A binder for this site on an FtsK-like protein from Microbacteriaceae had to cover a phenylalanine and nearby leucines while accommodating the acidic and basic side chains around them. Burying nonpolar surface generally pays, whereas burying an unpaired charge is costly.

Target sequence: MRGLWGRSRRERDDTPGHSRTRPEHDVDTALIIEAARHVVTTRVATQASLARHLFVAPIMADELLARLEHCEVVGPATPGPSRRVLATSAELPGIIAEFERREETGD

Starting nanobody (VHH): QVQLVESGGGLVQAGGSLRLSCAASGFIVSTANMAWYRQAPGKEREWVAAIFWSGGFKKYADSVKGRFTISRDNAKNTVYLQMNSLKPEDTAVYYCYVELGTPYWGQGTQVTVSA

Computed backbone of the complex, before any changes:
Amino acid sequence: MRGLWGRSRRERDDTPGHSRTRPEHDVDTALIIEAARHVVTTRVATQASLARHLFVAPIMADELLARLEHCEVVGPATPGPSRRVLATSAELPGIIAEFERREETGD
Amino acid sequence: QVQLVESGGGLVQAGGSLRLSCAASGFIVSTANMAWYRQAPGKEREWVAAIFWSGGFKKYADSVKGRFTISRDNAKNTVYLQMNSLKPEDTAVYYCYVELGTPYWGQGTQVTVSA
């Protein structure tokens, strides 16, 4: 079973963005879900692709890749820039539902 | 062919509002992540806001949070940037952007905010 990690809150139009006071490796669950959608639908799991498509700094893209590895969406880092995409399109709804379920419970 | 055409720029007093439009053709806006960037004279182009194709997730640069709102109208194949509480620092050419295997940019629309 793929695991979820972290807690997040979706930003709404009229809600100010909040600085997160969590450890530097904590990321927004909504952003992790979008990273999973991207890598599964495109079959491309690189820092550059995530940074471009999710509008994040390269270091955040690396963090997202590490989180997706822990959830078995992508494989481990390789000497090249790309990771193997392990999850299938059929699995994506279940992966997303699990991320959302863990967000709801807070733990 | 993919094309992005921005409109709605102009001259406005500080504290005022403008709504930018990005009319897209050659793809369906609800199938792609789309964004607004801006470039002030002598500065590098900077990301401002994004709207994600699935789920409707939105992100904003810290400098515009609470003042700008990105949205889309799928029937018109158009993305919008509502800009409220404008400041002189928001003066820039605003560009619409999409990544569809290669980057596509509009030609930009000038926004000028006078003190």

Every structure and binding verdict here came from computation, not measurement. Numbering runs sequentially along each chain, without an antibody scheme.

At the start, the target's loop residue Phe55 was surrounded by binder Asn33 and Ala35 (CDR1), Tyr37 and Trp47 (framework), Ala50, Phe52 and Lys59 (CDR2), and Tyr97 (CDR3). Each candidate was built from, and compared with, the best design so far, called the template.

## Candidate 1

F52I and F57L made two CDR2 rings aliphatic. Binder Phe52 had touched target Glu34, Leu54 and Phe55, and binder Phe57 the target's helical Ala30, Leu31 and Glu34. Upon these replacements, the complex was predicted to form far less readily. No reliable pose emerged, but flat rings may have suited this surface better.

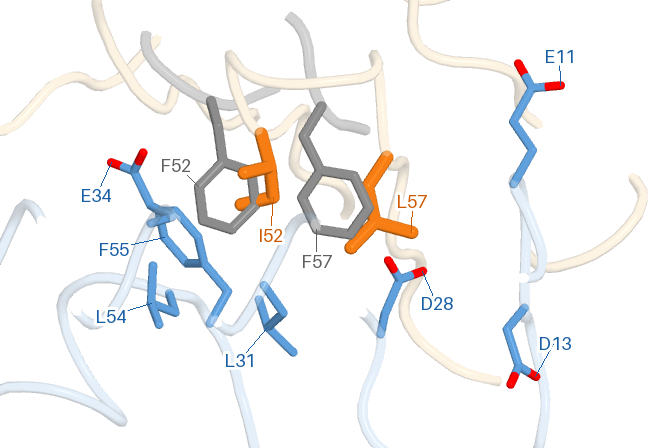
F52I and F57L near target Leu31, Glu34, Leu54 and Phe55, with old side chains gray, new ones orange and target residues blue. Throughout, dashed lines are the polar contacts of just the one model drawn; a bond that most other predictions lack is treated as absent in the text.

## Candidate 2

A35S added a hydroxyl and F52W enlarged a ring, at two positions that had touched target Phe55. Due to this pair, the modelled interaction was severely undermined. The binder could not be placed confidently, so crowding around that target ring remained a guess.

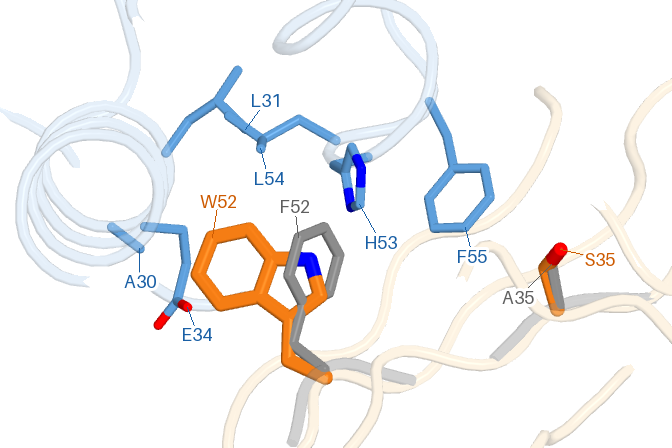
F52W and A35S laid onto the template's pose, near target Glu34, Leu54 and Phe55.

## Candidate 3

N33L removed an amide that had hydrogen-bonded to the backbone of target His53, and F57V shortened the residue covering target Ala30 and Leu31. The predicted effect was strongly unfavorable for binding. No dependable structure showed why, although a leucine side chain cannot supply that bond.

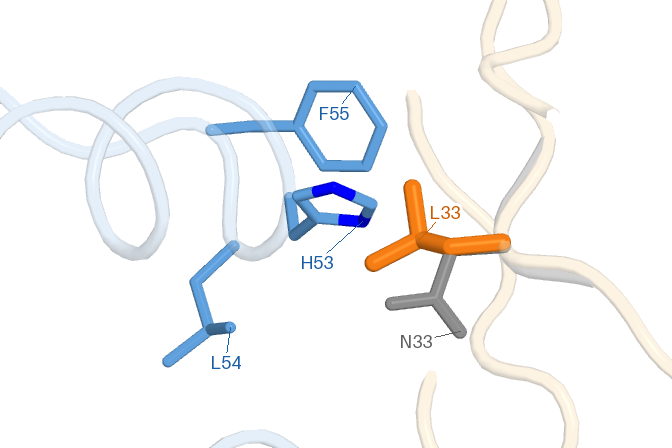
N33L overlaid on the template's pose, beside target His53, Leu54 and Phe55.

## Candidate 4

A35D and Y97F altered two neighbors of target Phe55, adding an acid and removing a hydroxyl. Upon these replacements, the complex was expected to form much less readily. Its geometry was uncertain, but a charge buried beside a nonpolar ring was a plausible cost.

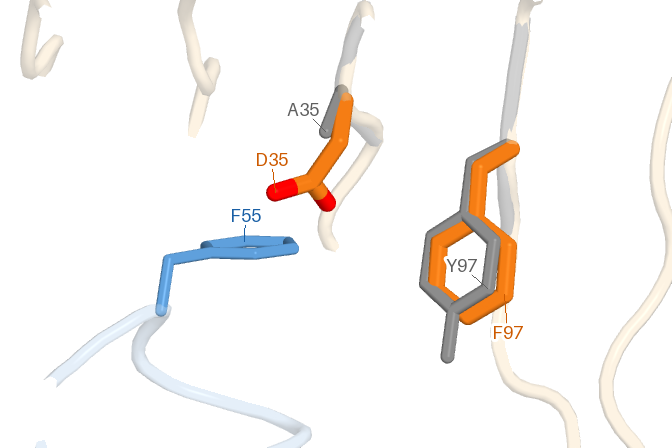
Y97F and A35D laid onto the template's pose, with target Phe55.

## Candidate 5

F57W and Y97W enlarged the rings that had met the target's helix at Leu31 and its loop at Phe55, respectively. With both tryptophans, the computed interaction was greatly weakened. No trustworthy pose resulted; either indole might have been too bulky.

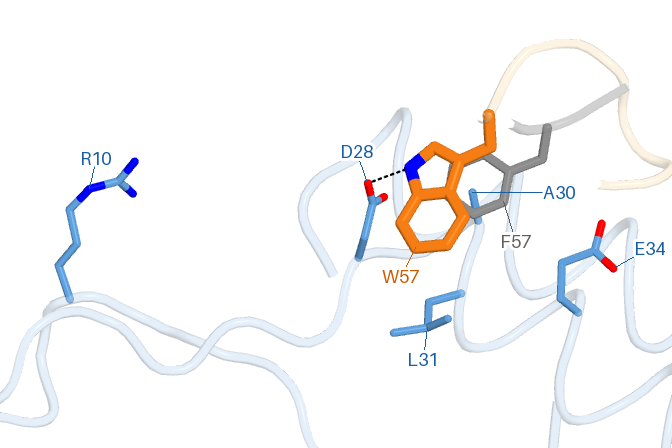
F57W near target Asp28, Ala30, Leu31 and Glu34.

## Candidate 6

S54E and K59V replaced two CDR2 hydrogen-bonding residues: the serine had engaged target Glu34 and Arg37, the lysine the backbone of target Phe55. The effect on predicted binding was very unfavorable. The arrangement was unresolved, though repulsion from target Glu34 or loss of the lysine's bond could have contributed.

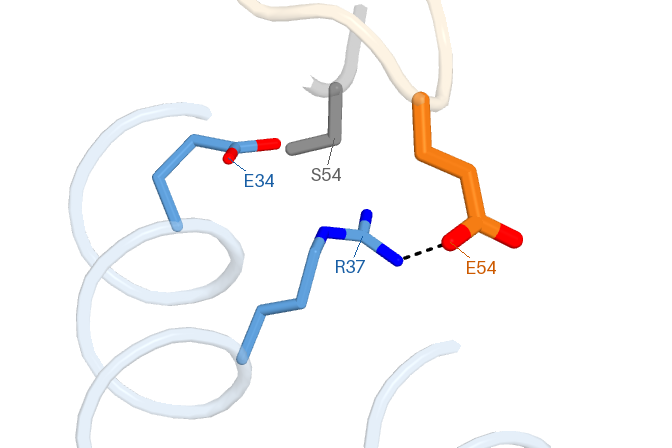
S54E with target Glu34 and Arg37.

## Candidate 7

F52L and Y97F took aromaticity from one partner of target Phe55 and a hydroxyl from another. After these replacements, the modelled complex formed far less readily. Without a credible pose, contacts offered no explanation.

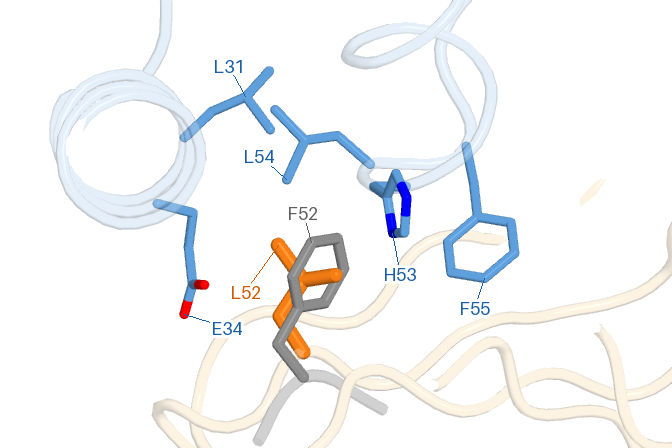
F52L near target Glu34, Leu54 and Phe55.

## Candidate 8

F57Y added a hydroxyl to the ring lying against target Ala30, Leu31 and Glu34, while K58R changed a neighbor with no steady target contact. Due to this pair, the predicted interaction was reinforced, and the candidate became the template. Binder Tyr57 kept the ring's contacts and hydrogen-bonded to target Asp28, and binder Lys59 now reached target Leu31. The added bond was a likely contributor, although the arginine's share could not be separated.

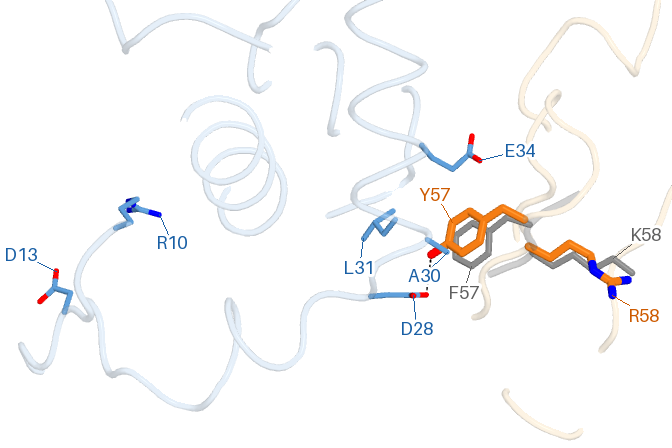
F57Y and K58R with target Asp28, Ala30, Leu31 and Glu34.

## Candidate 9

Y57L removed the phenol bonded to target Asp28, and E99S shortened a CDR3 residue resting against target His53. The computed effect was highly unfavorable for binding. No pose was dependable, but leucine presumably could not match the tyrosine's combination of ring and hydroxyl.

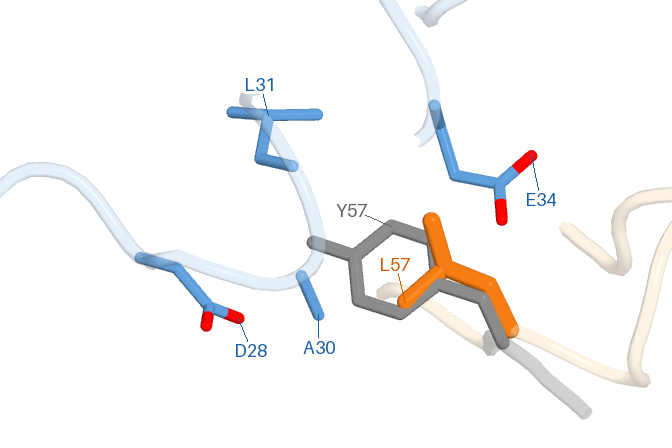
Y57L overlaid on the template's pose, near target Asp28, Ala30, Leu31 and Glu34.

## Candidate 10

W53G and S54G stripped two CDR2 side chains that had touched target Arg37; the serine had also hydrogen-bonded to target Glu34. Upon these replacements, the complex was predicted to form more readily, and both were carried forward. Binder Gly53 only grazed target Glu34, Gly54 had no steady partner, and binder Glu99 gained contact with target Arg52. The contacts hardly explained the gain; perhaps the glycines let the loop relax.

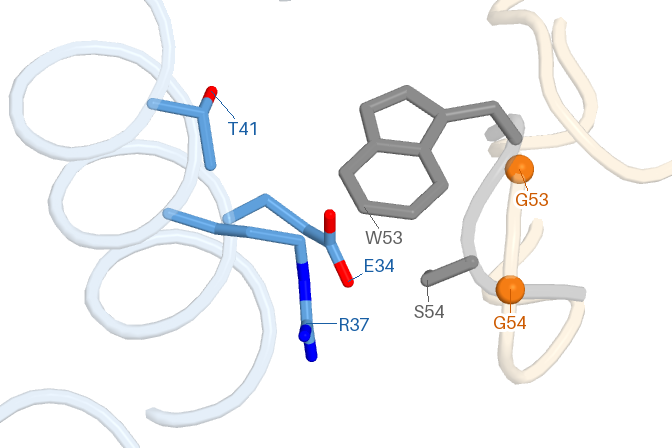
S54G and W53G with target Glu34, Arg37 and Thr41.

## Candidate 11

N33T and K59I put branched side chains where the binder had hydrogen-bonded to the target backbone, at His53 and Phe55 respectively. Owing to these changes, the modelled interaction was badly undermined. Both new residues touched target Phe55, but both bonds vanished. Binder Tyr97 also lost target Phe55, and binder Glu99 lost target Arg52, suggesting that those bonds had helped align the wider interface.

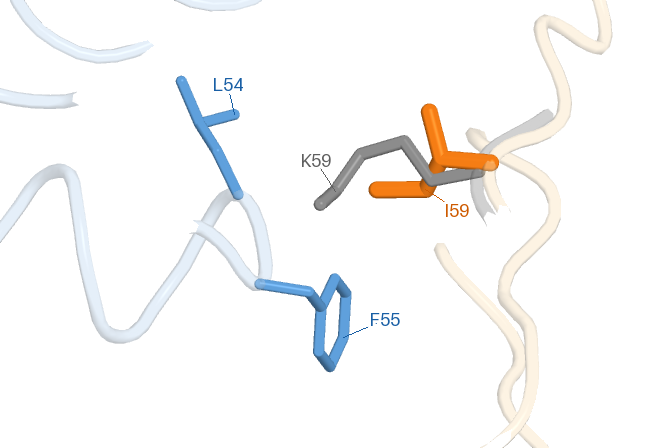
K59I near target Leu54 and Phe55, with the old binder laid onto the new pose.

## Candidate 12

A50G removed a methyl touching target Phe55, and E99R reversed a charge that had formed a salt bridge with target Arg52. The predicted effect was sharply unfavorable for binding. Binder Arg99 sat near the like-charged target Arg52, while target Phe55 scarcely met binder Gly50 and lost binder Tyr37. Repulsion and a looser pocket probably both mattered.

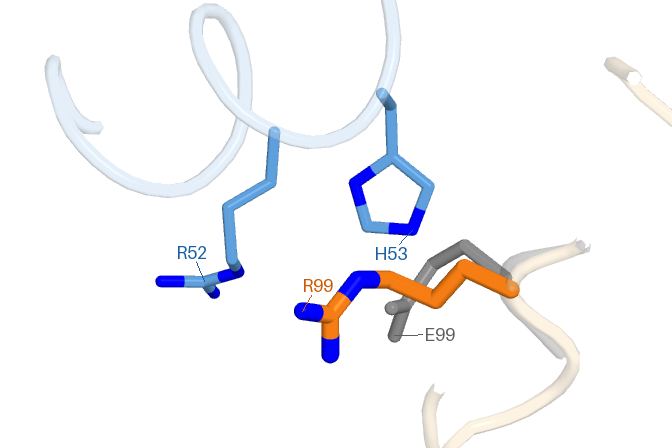
E99R with target Arg52 and His53.

## Candidate 13

E99Y exchanged that salt-bridging acid for a phenol, and T102G trimmed a CDR3 residue without a steady target partner. Upon these replacements, the computed complex formed more readily, giving a new template. Binder Tyr99 lay against target Arg52 and His53, while binder Gly102 made no lasting contact. A ring against those flat side chains may have outweighed the salt bridge, or the glycine may have helped the loop settle.

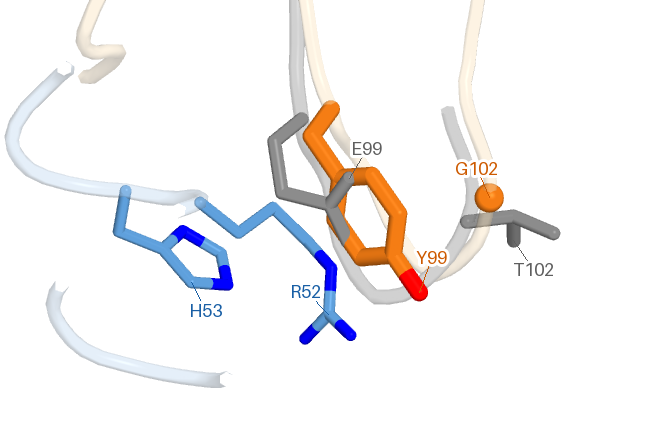
E99Y and T102G with target Arg52 and His53.

## Candidate 14

F52Y added a hydroxyl to the ring contacting target Glu34, Leu54 and Phe55, and Y99E restored the acid beside target Arg52 and His53. Due to this pair, the predicted interaction was greatly undermined. The salt bridge returned and binder Tyr52 bonded to the backbone of target Leu54, but the pose shifted. Target Phe55 lost both that ring's contact and its bond from binder Lys59, so the new polar contacts apparently did not repay the disruption.

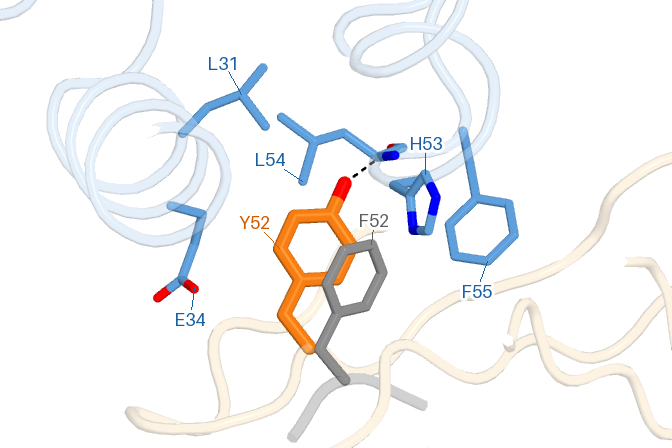
F52Y near target Leu31, Glu34, Leu54 and Phe55.

## Candidate 15

R58Y changed a residue lacking steady target contact, and Y97D replaced a ring beside target Phe55 with an acid. The expected effect was unfavorable for binding. Binder Asp97 formed a salt bridge with target Arg52, but the ring contact disappeared and binder Lys59 left target Leu31. The charge pair may have compensated only partly.

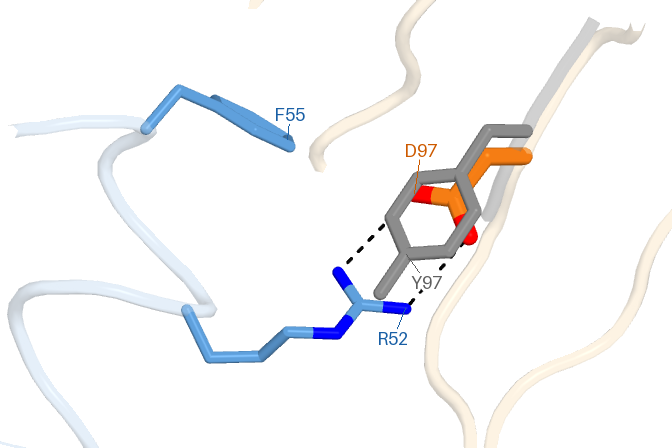
Y97D with target Arg52 and Phe55.

## Candidate 16

G53S added a side chain where glycine had brushed target Glu34, and Y97I made a partner of target Phe55 aliphatic. After these replacements, the complex was predicted to form far less readily. The binder shifted: its Ser53 found no steady partner, its Ile97 hardly reached target Phe55, and its Phe52 lost that ring. Isoleucine probably could not complete the pocket wall.

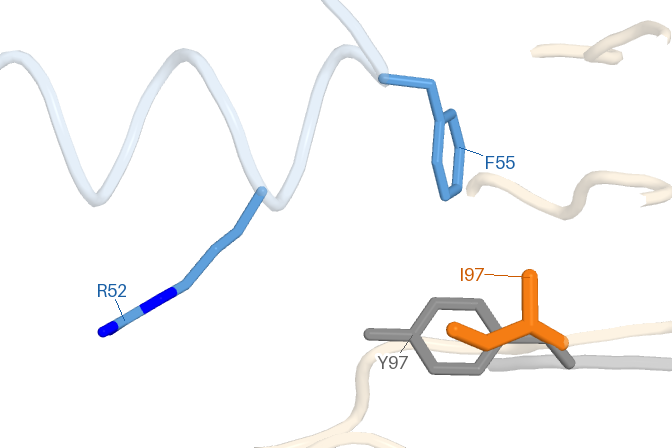
Y97I with target Arg52 and Phe55.

## Candidate 17

F52W enlarged a ring touching target Phe55, and K59Y replaced the lysine bonded to that residue's backbone. With this pair, the computed interaction was severely weakened. No convincing pose was found, leaving crowding and a lost bond as conjectures.

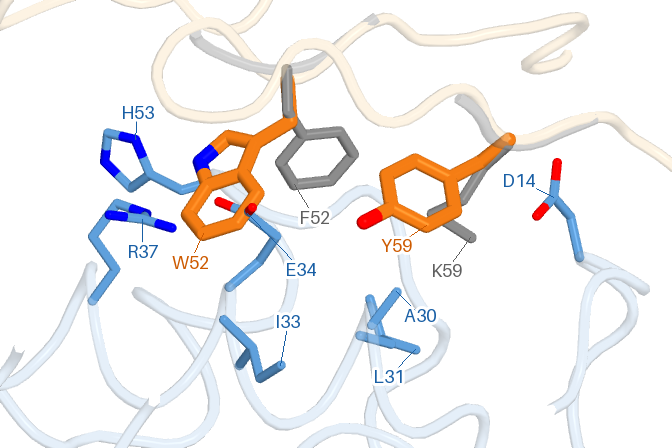
F52W and K59Y laid onto the template's pose, near target Leu31, Glu34 and His53.

## The resulting design

Candidate 13 was the best overall, carrying W53G, S54G, F57Y, K58R, E99Y and T102G. Its predicted binding was far better than that of the start, with moderate confidence in the modelled interface.

Final sequence: QVQLVESGGGLVQAGGSLRLSCAASGFIVSTANMAWYRQAPGKEREWVAAIFGGGGYRKYADSVKGRFTISRDNAKNTVYLQMNSLKPEDTAVYYCYVYLGGPYWGQGTQVTVSA

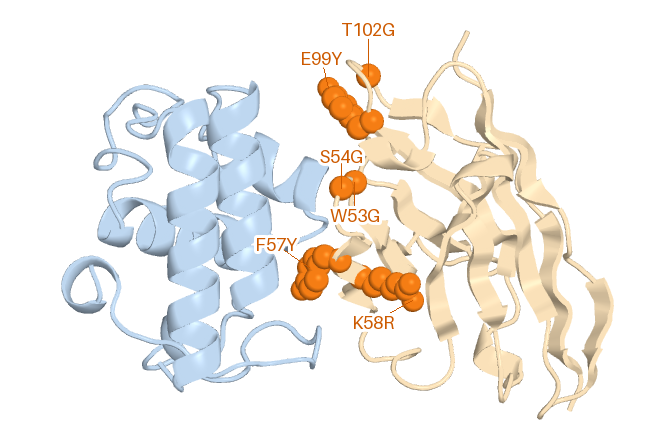
The whole final complex, with the target pale blue, the binder pale orange and side chains that differ from the start as orange spheres.

The predictions favored enclosing target Phe55 with the binder's small Ala35 and Ala50 and aromatic Tyr37, Trp47, Phe52 and Tyr97, with binder Asn33 and Lys59 hydrogen-bonding to the target backbone. At the edges, they favored binder Tyr57 reaching target Asp28, binder Tyr99 against target Arg52 and His53, and glycines at binder positions 53 and 54.

Because replacements came in pairs, these individual preferences remained inferences. Within that limit, the predictions argued against altering the pocket's rings, putting acids in its lining, making binder position 57 aliphatic, giving up the backbone hydrogen bonds, or facing target Arg52 with another positive charge.